Student: A phenylalanine sits amid the hydrophobic helical surface of this target, a CBS domain-containing protein from an Elusimicrobiota bacterium.

The target sequence is: MPQTAKVLMREVEAVPPDTTAAEAARRMKKSNIGSLFVGDPGKPAGIFTERDLARRVVAEGLDPEKTKVSAVMTRKLVTVESSEPLNKVFLCLARGNFRHLPISEKGRVVGIVSLSDLAKVLGEMAADEKYLSTFSDEVA

The starting minibinder is: MSDKELNLSPKEMLAFAKVMESGDPEASEIIWKGIKEGKSHEEIENELPDDSKSSAEIYLKYLQ

Modelled complex:
């Protein structure tokens, strides 16, 4: 079975651009997620993450109740098509040093992959490769 | 040849994902560049700042 971004991805959650950083944080807490898209869920204007909250709001001394996510979000989205294999997802995360990667289908955002979810799957695959490699050596 | 020709095993991808999770983005960038250029672990370690040696140890640990 091919392992692709579609199998790994989670559903999109989005908030309006005028959402405050504090309300975005409450939404991420309620949904147990580390990132939110901003604007149209299929064509977001950007992404706002827990990392952005810590670094661009709190560390900058901004009031989270008065700071709009649109003012501190990441606007430049790199996406991967849902049909792409997991190694493409990894390469995009690694190249950009991202912890979250939007997943698209035909120009629309349909999901998101987190680095931690990818690491879990990679751990399972690495264990399987060790097992298969051991059998290969004995059979070949 | 482009960096898109990299073909990493799940173990190699896991090792770097663990470095990325450790929260040292400067180390992540230096290690990733070294991977792309085919550098040895010693060459990569020598390029890291002193306060990033724990990130290098994480990466090397998962490559064993």
């Amino acid at each position: 079975m091919p392992q692709t971004a579609k199998v790994l991805m989670r559903e999109v959650e989005a908030v309006p651009p005028d959402t405050t950083a504090a309300e975005a944080a409450r939404r991420m807490k309620k949904s147990n997620i580390g990132s939110l898209f901003v604007g149209d869920p299929g064509k977001p204007a950007g992404i706002f993450t827990e990392r952005d909250l810590a670094r661009r709001v709190v560390a900058e001394g901004l009031d989270p109740e008065k700071t709009k996510v649109s003012a501190v979000m990441t606007r430049k989205l790199v996406t991967v098509e849902s049909s792409e294999p997991l190694n493409k997802v990894f390469l995009c995360l690694a190249r950009g040093n991202f912890r979250h990667l939007p997943i698209s289908e035909k120009g629309r955002v349909v999901g998101i992959v987190s680095l931690s979810d990818l690491a879990k799957v990679l751990g399972e695959m690495a264990a399987d490769e060790k097992y298969l490699s051991t059998f290969s050596d004995e059979v070949a | 040849m482009s960096d898109k020709e990299l073909n990493l095993s799940p173990k190699e991808m896991l090792a770097f994902a663990k470095v990325m999770e450790s929260g040292d983005p400067e180390a992540s960038e230096i290690i990733w560049k070294g991977i792309k250029e085919g550098k040895s672990h010693e060459e990569i370690e020598n390029e890291l700042p002193d306060d990033s040696k724990s990130s290098a140890e994480i990466y090397l640990k998962y490559l064993q």

How do they meet?

Tutor: All structures and outcomes here are computed predictions, plausible but untested by experiment. That phenylalanine, target Phe90, touches binder Leu8 in a loop, Met13 and Phe16 on helix 1, and Trp32 on helix 2. Binder Asp3 forms a salt bridge with target Arg95.

Student: What do Met13Leu and Leu14Ile do together in the first trial?

Tutor: Predicted affinity is far lower than at the start. Met13 originally rests against target Asn87, Phe90 and Leu122, and Leu14 against Ala119, Leu122 and Gly123. The variant has no reliable placement. Both replacements are hydrophobic, so shape may matter, though neither can be blamed alone.

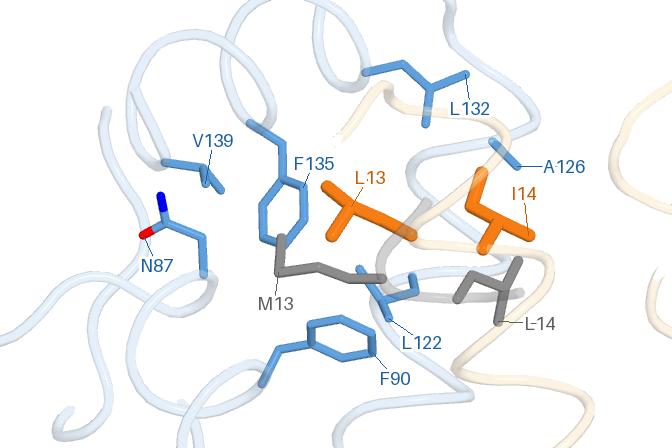
Met13Leu and Leu14Ile, with old side chains gray, new ones orange, and target residues including Phe90 and Leu122 blue. These views use one predicted model apiece and draw its polar contacts as dashes; the text follows the consensus of the predictions, so the two can differ.

Student: What about Trp32Met?

Tutor: It is predicted to be very damaging. Tryptophan covers target Phe90, Leu91, Ala94 and Arg95, whereas methionine only grazes Ala94. Binder Met13 also loses target Asn87. A thin chain probably cannot replace the broad ring.

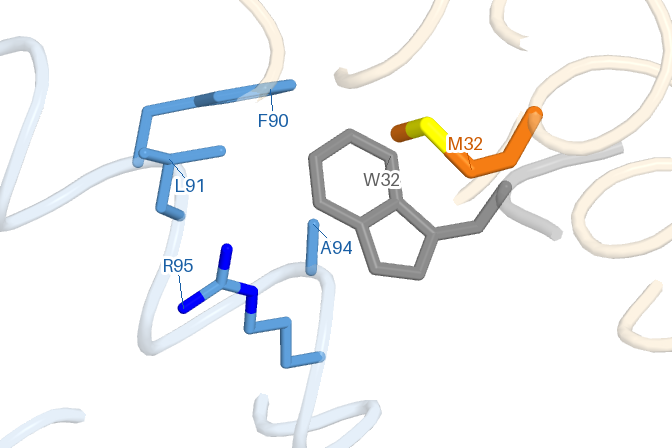
Trp32Met beside target Phe90, Leu91, Ala94 and Arg95.

Student: And Leu14Ile with Glu21Phe?

Tutor: The pair scores far below the start. Leu14's contacts around target Leu122 and Glu21's with Leu115 give way to an uncertain binding position. Either helix 1 edit could be responsible.

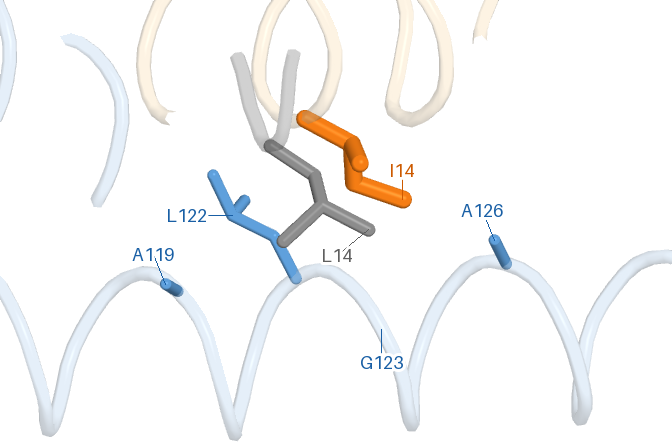
Leu14Ile near target Ala119, Leu122 and Gly123.

Student: How do Asn7Lys and Met13Gln fare?

Tutor: They are predicted to be tolerated, with no real gain, so the start remains the current lead. Loop position 7 makes no lasting target contact either way. Gln13 keeps target Phe90 and Leu122 and hydrogen-bonds to Asn87. Like methionine, it is flexible and unbranched, which may matter more here than being nonpolar.

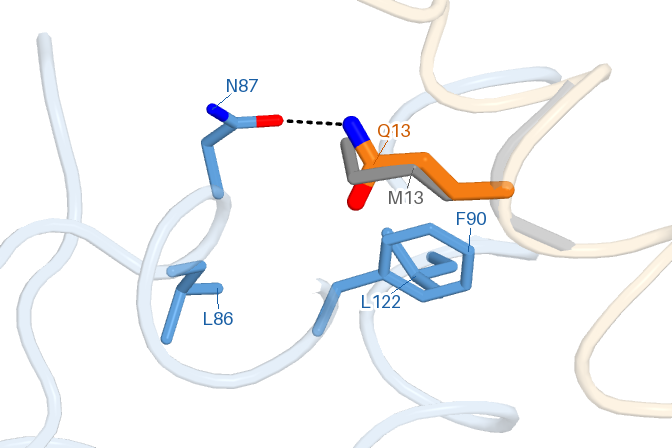
Met13Gln among target Leu86, Asn87, Phe90 and Leu122.

Student: What happens with Met13Val?

Tutor: Predicted affinity is much lower, and the binder cannot be placed with confidence. Valine is short and branches beside the backbone, so it may fail to reach between target Phe90 and Leu122 as methionine does.

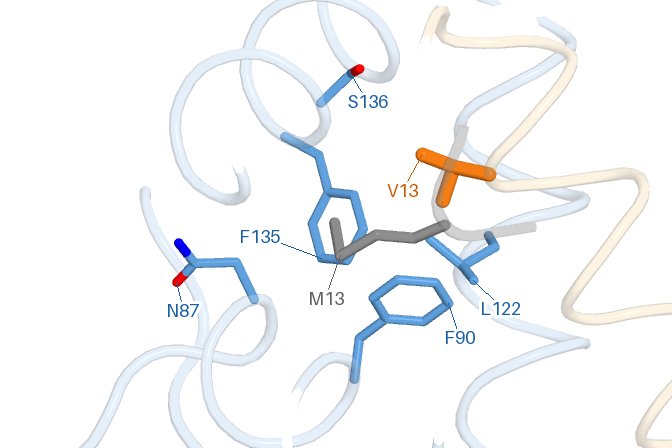
Met13Val with target Asn87, Phe90 and Leu122.

Student: And Trp32Phe?

Tutor: It scores below the current lead. The smaller ring keeps target Leu91, Ala94 and Arg95 but loses Phe90, and binder Met13 again loses Asn87. The setback is milder than with methionine, suggesting that aromatic area counts.

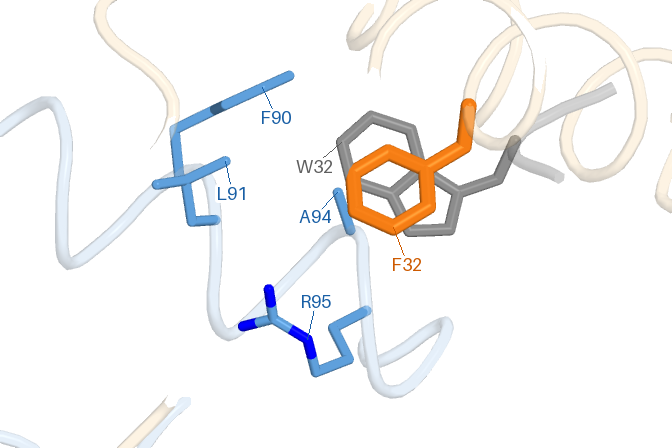
Trp32Phe alongside target Phe90, Leu91, Ala94 and Arg95.

Student: What does Pro25Glu do?

Tutor: It is predicted to be advantageous, and this design becomes the current lead. Proline, on helix 2, has no stable target contact, while glutamate forms a salt bridge with target Arg55. That charge pairing may explain the gain, though removing proline could also help the helix.

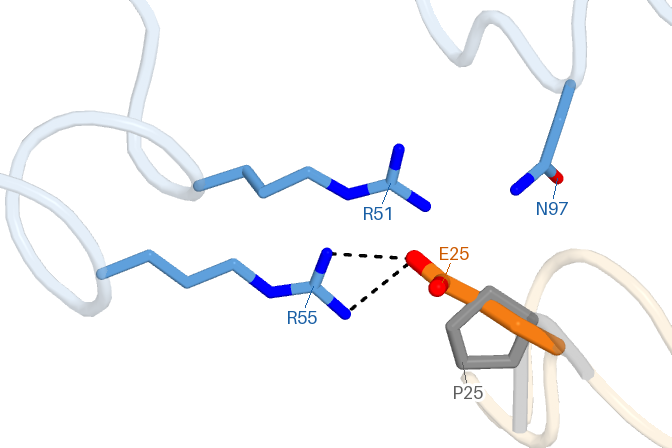
Pro25Glu near target Arg51, Arg55 and Asn97.

Student: With Glu25 in place, how does Met13Ile fare?

Tutor: It scores far below the current lead. Methionine's fit against target Phe90 and Leu122 gives way to no dependable arrangement. Isoleucine branches like valine, so hydrophobicity alone seems insufficient.

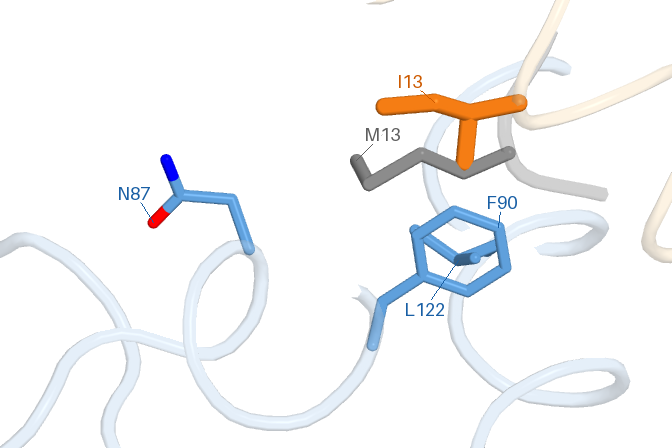
Met13Ile beside target Asn87, Phe90 and Leu122.

Student: What about Met13Phe with Glu21Asp?

Tutor: Together they are predicted to be severely damaging. In the current lead, Met13 meets target Phe90, while Glu21 lies against Leu115 and makes a backbone hydrogen bond to Arg99. With one enlarged and the other shortened, the complex is too uncertain to interpret.

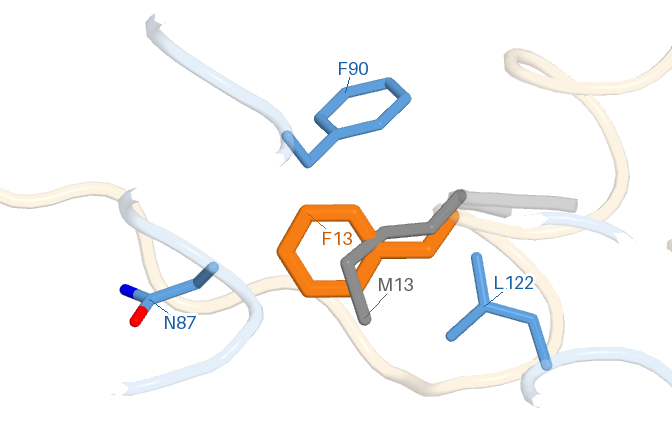
Met13Phe near target Asn87, Phe90 and Leu122.

Student: And Ala17Gln with Glu25Asn?

Tutor: Predicted affinity is far lower, with no trustworthy placement. Ala17, on helix 1, lightly touches target Phe90, Leu115 and Ala119. Glutamine may be too long or polar there, while asparagine removes the charge that pairs with target Arg55. This trial cannot separate those effects.

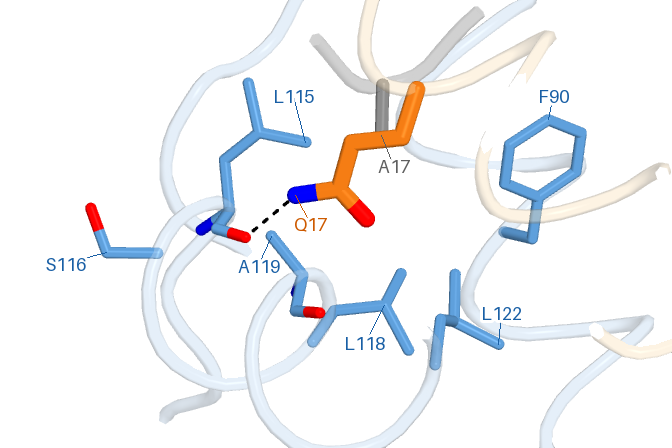
Ala17Gln among target Phe90, Leu115, Leu118 and Ala119.

Student: How does Glu21Gln compare?

Tutor: It scores about level with the current lead, which stays. Glutamine still lies against target Leu115, and a hydrogen bond to Ser116 replaces the backbone bond to Arg99. The negative charge appears dispensable.

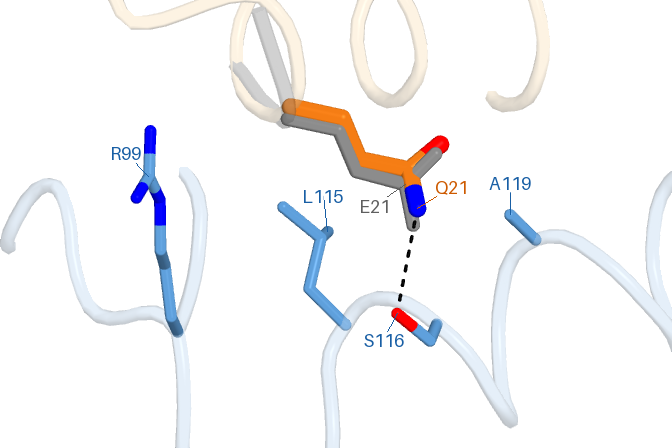
Glu21Gln with target Arg99, Leu115 and Ser116.

Student: And Glu21Ser?

Tutor: That edit is predicted to be highly damaging. Serine only brushes target Arg99 and Leu115, losing both the hydrogen bond and the packing. The longer carbon stem shared by glutamate and glutamine is probably what suits Leu115.

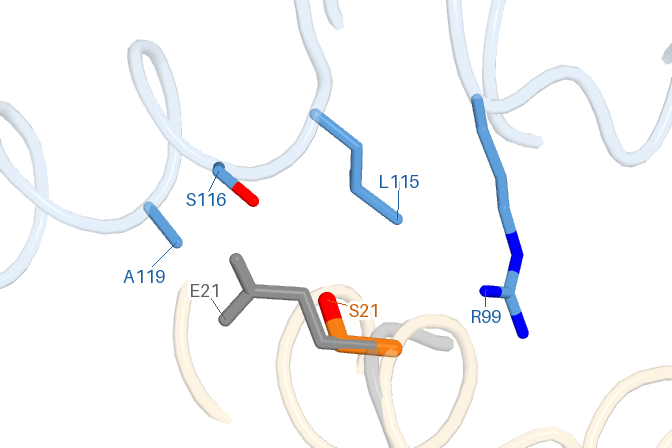
Glu21Ser with target Arg99, Leu115 and Ser116.

Student: What comes of Met13Trp and Leu14Gln?

Tutor: They score far below the current lead, and no convincing complex emerges. Both original residues touch target Leu122. Tryptophan may crowd that surface and glutamine may be too polar for it, but their separate effects are unknown.

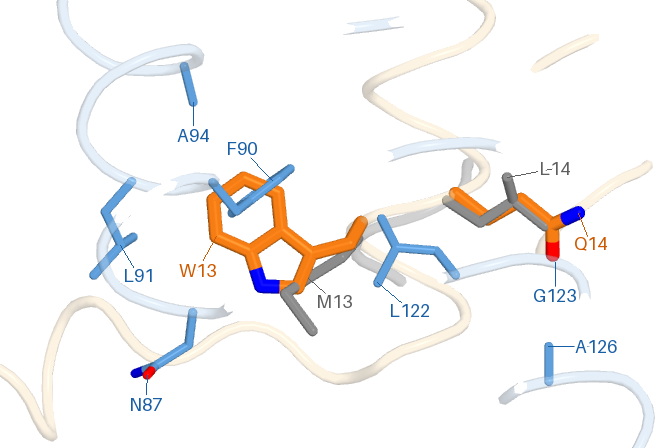
Met13Trp and Leu14Gln laid onto the earlier design's pose, near target Phe90, Leu122 and Gly123.

Student: What about Ala17Gly with Gly23Ala?

Tutor: Predicted affinity is much lower. Position 17 loses its faint contact with target Ala119, and loop position 23 its faint contact with Arg55. Binder Met20 loses target Asn97 but gains Phe90, Trp32 loses Phe90, and Leu6 and Leu8 gain backbone hydrogen bonds to target Asn87. These mixed changes give no clear explanation. Glycine might loosen the helix, or alanine strain the loop.

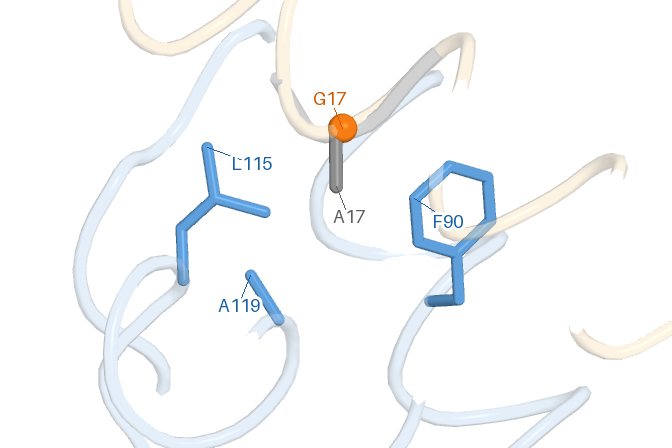
Ala17Gly beside target Phe90, Leu115 and Ala119.

Student: And Met13Phe alone?

Tutor: It is predicted to be very damaging. The ring keeps methionine's partners, but binder Leu8 and Trp32 lose target Phe90, and Met20 loses Asn97. Its rigid bulk may push other parts of the interface apart.

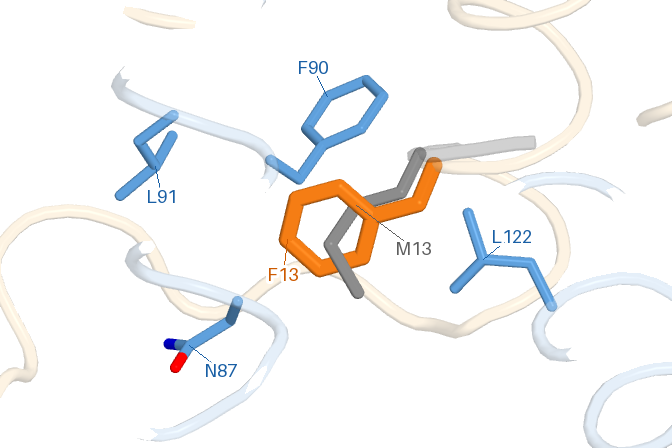
Met13Phe among target Asn87, Phe90, Leu91 and Leu122.

Student: How do Ala17Val and Ser22Thr fare?

Tutor: Predicted affinity is higher, and both join Glu25 in the current lead. Where alanine scarcely reaches, valine nestles against target Phe90, Leu115 and Ala119, and adds Leu118. Position 22, on helix 1, gives up a slight contact with target Arg99, and binder Leu14 loses Gly123. Valine filling a hydrophobic hollow is a plausible reason, but neither edit is tested alone.

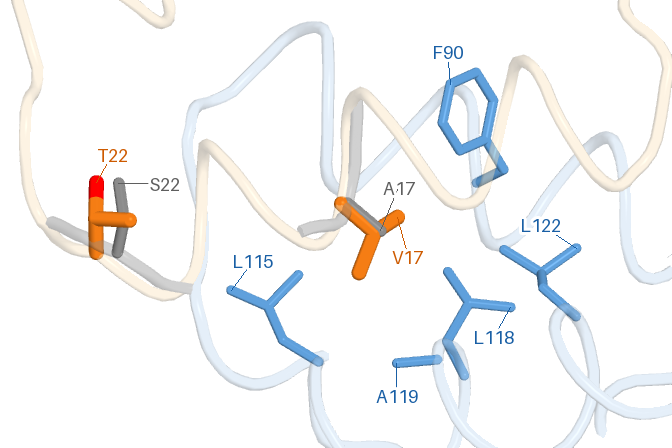
Ala17Val and Ser22Thr with target Phe90, Leu115, Leu118 and Ala119.

Student: What does Lys33Gln do?

Tutor: Predicted affinity is essentially unchanged, and the edit is not kept. Neither side chain at this helix 2 position steadily contacts the target.

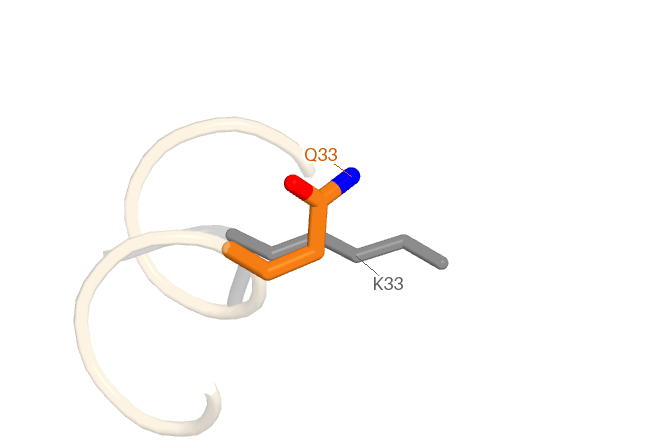
Lys33Gln, with no target residue close enough to draw.

Student: Which design is best overall?

Tutor: The one carrying Ala17Val, Ser22Thr and Pro25Glu, which scores far above the start and has a confidently modelled interface.

Its sequence is: MSDKELNLSPKEMLAFVKVMETGDEEASEIIWKGIKEGKSHEEIENELPDDSKSSAEIYLKYLQ

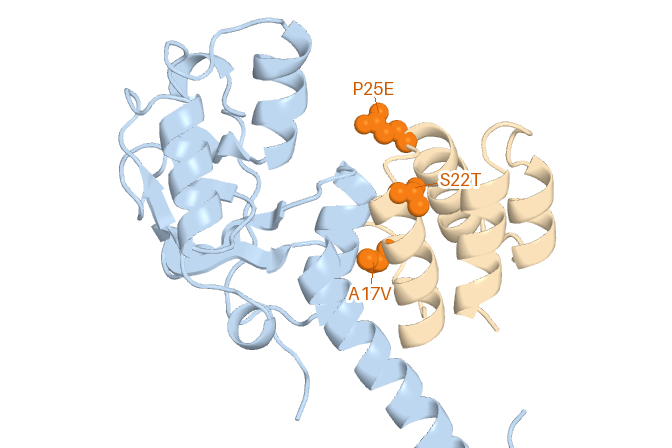
The final complex, with the target pale blue, the binder pale orange, and side chains that differ from the start as orange spheres.

Student: So what does this target want from a binder?

Tutor: The predictions favor close packing around target Phe90, supplied by binder Leu8, Met13, Phe16, Val17 and Trp32. Binder Pro10, Leu14 and Met20 extend that surface, and Asp3 pairs with target Arg95.

Position 13 does best with flexible, unbranched methionine or glutamine, position 32 with tryptophan's broad ring, and position 21 with glutamate or glutamine, long enough to lie against target Leu115. Leucine at 14 and compact, hydrophobic valine at 17 look suitable, though that evidence comes only from paired edits. Glutamate is favored at 25, but its salt bridge to target Arg55 is not among the final design's contacts, so its role is uncertain.

The predictions argue against branched or aromatic residues at 13, smaller side chains at 32, and shortening the side chain at 21.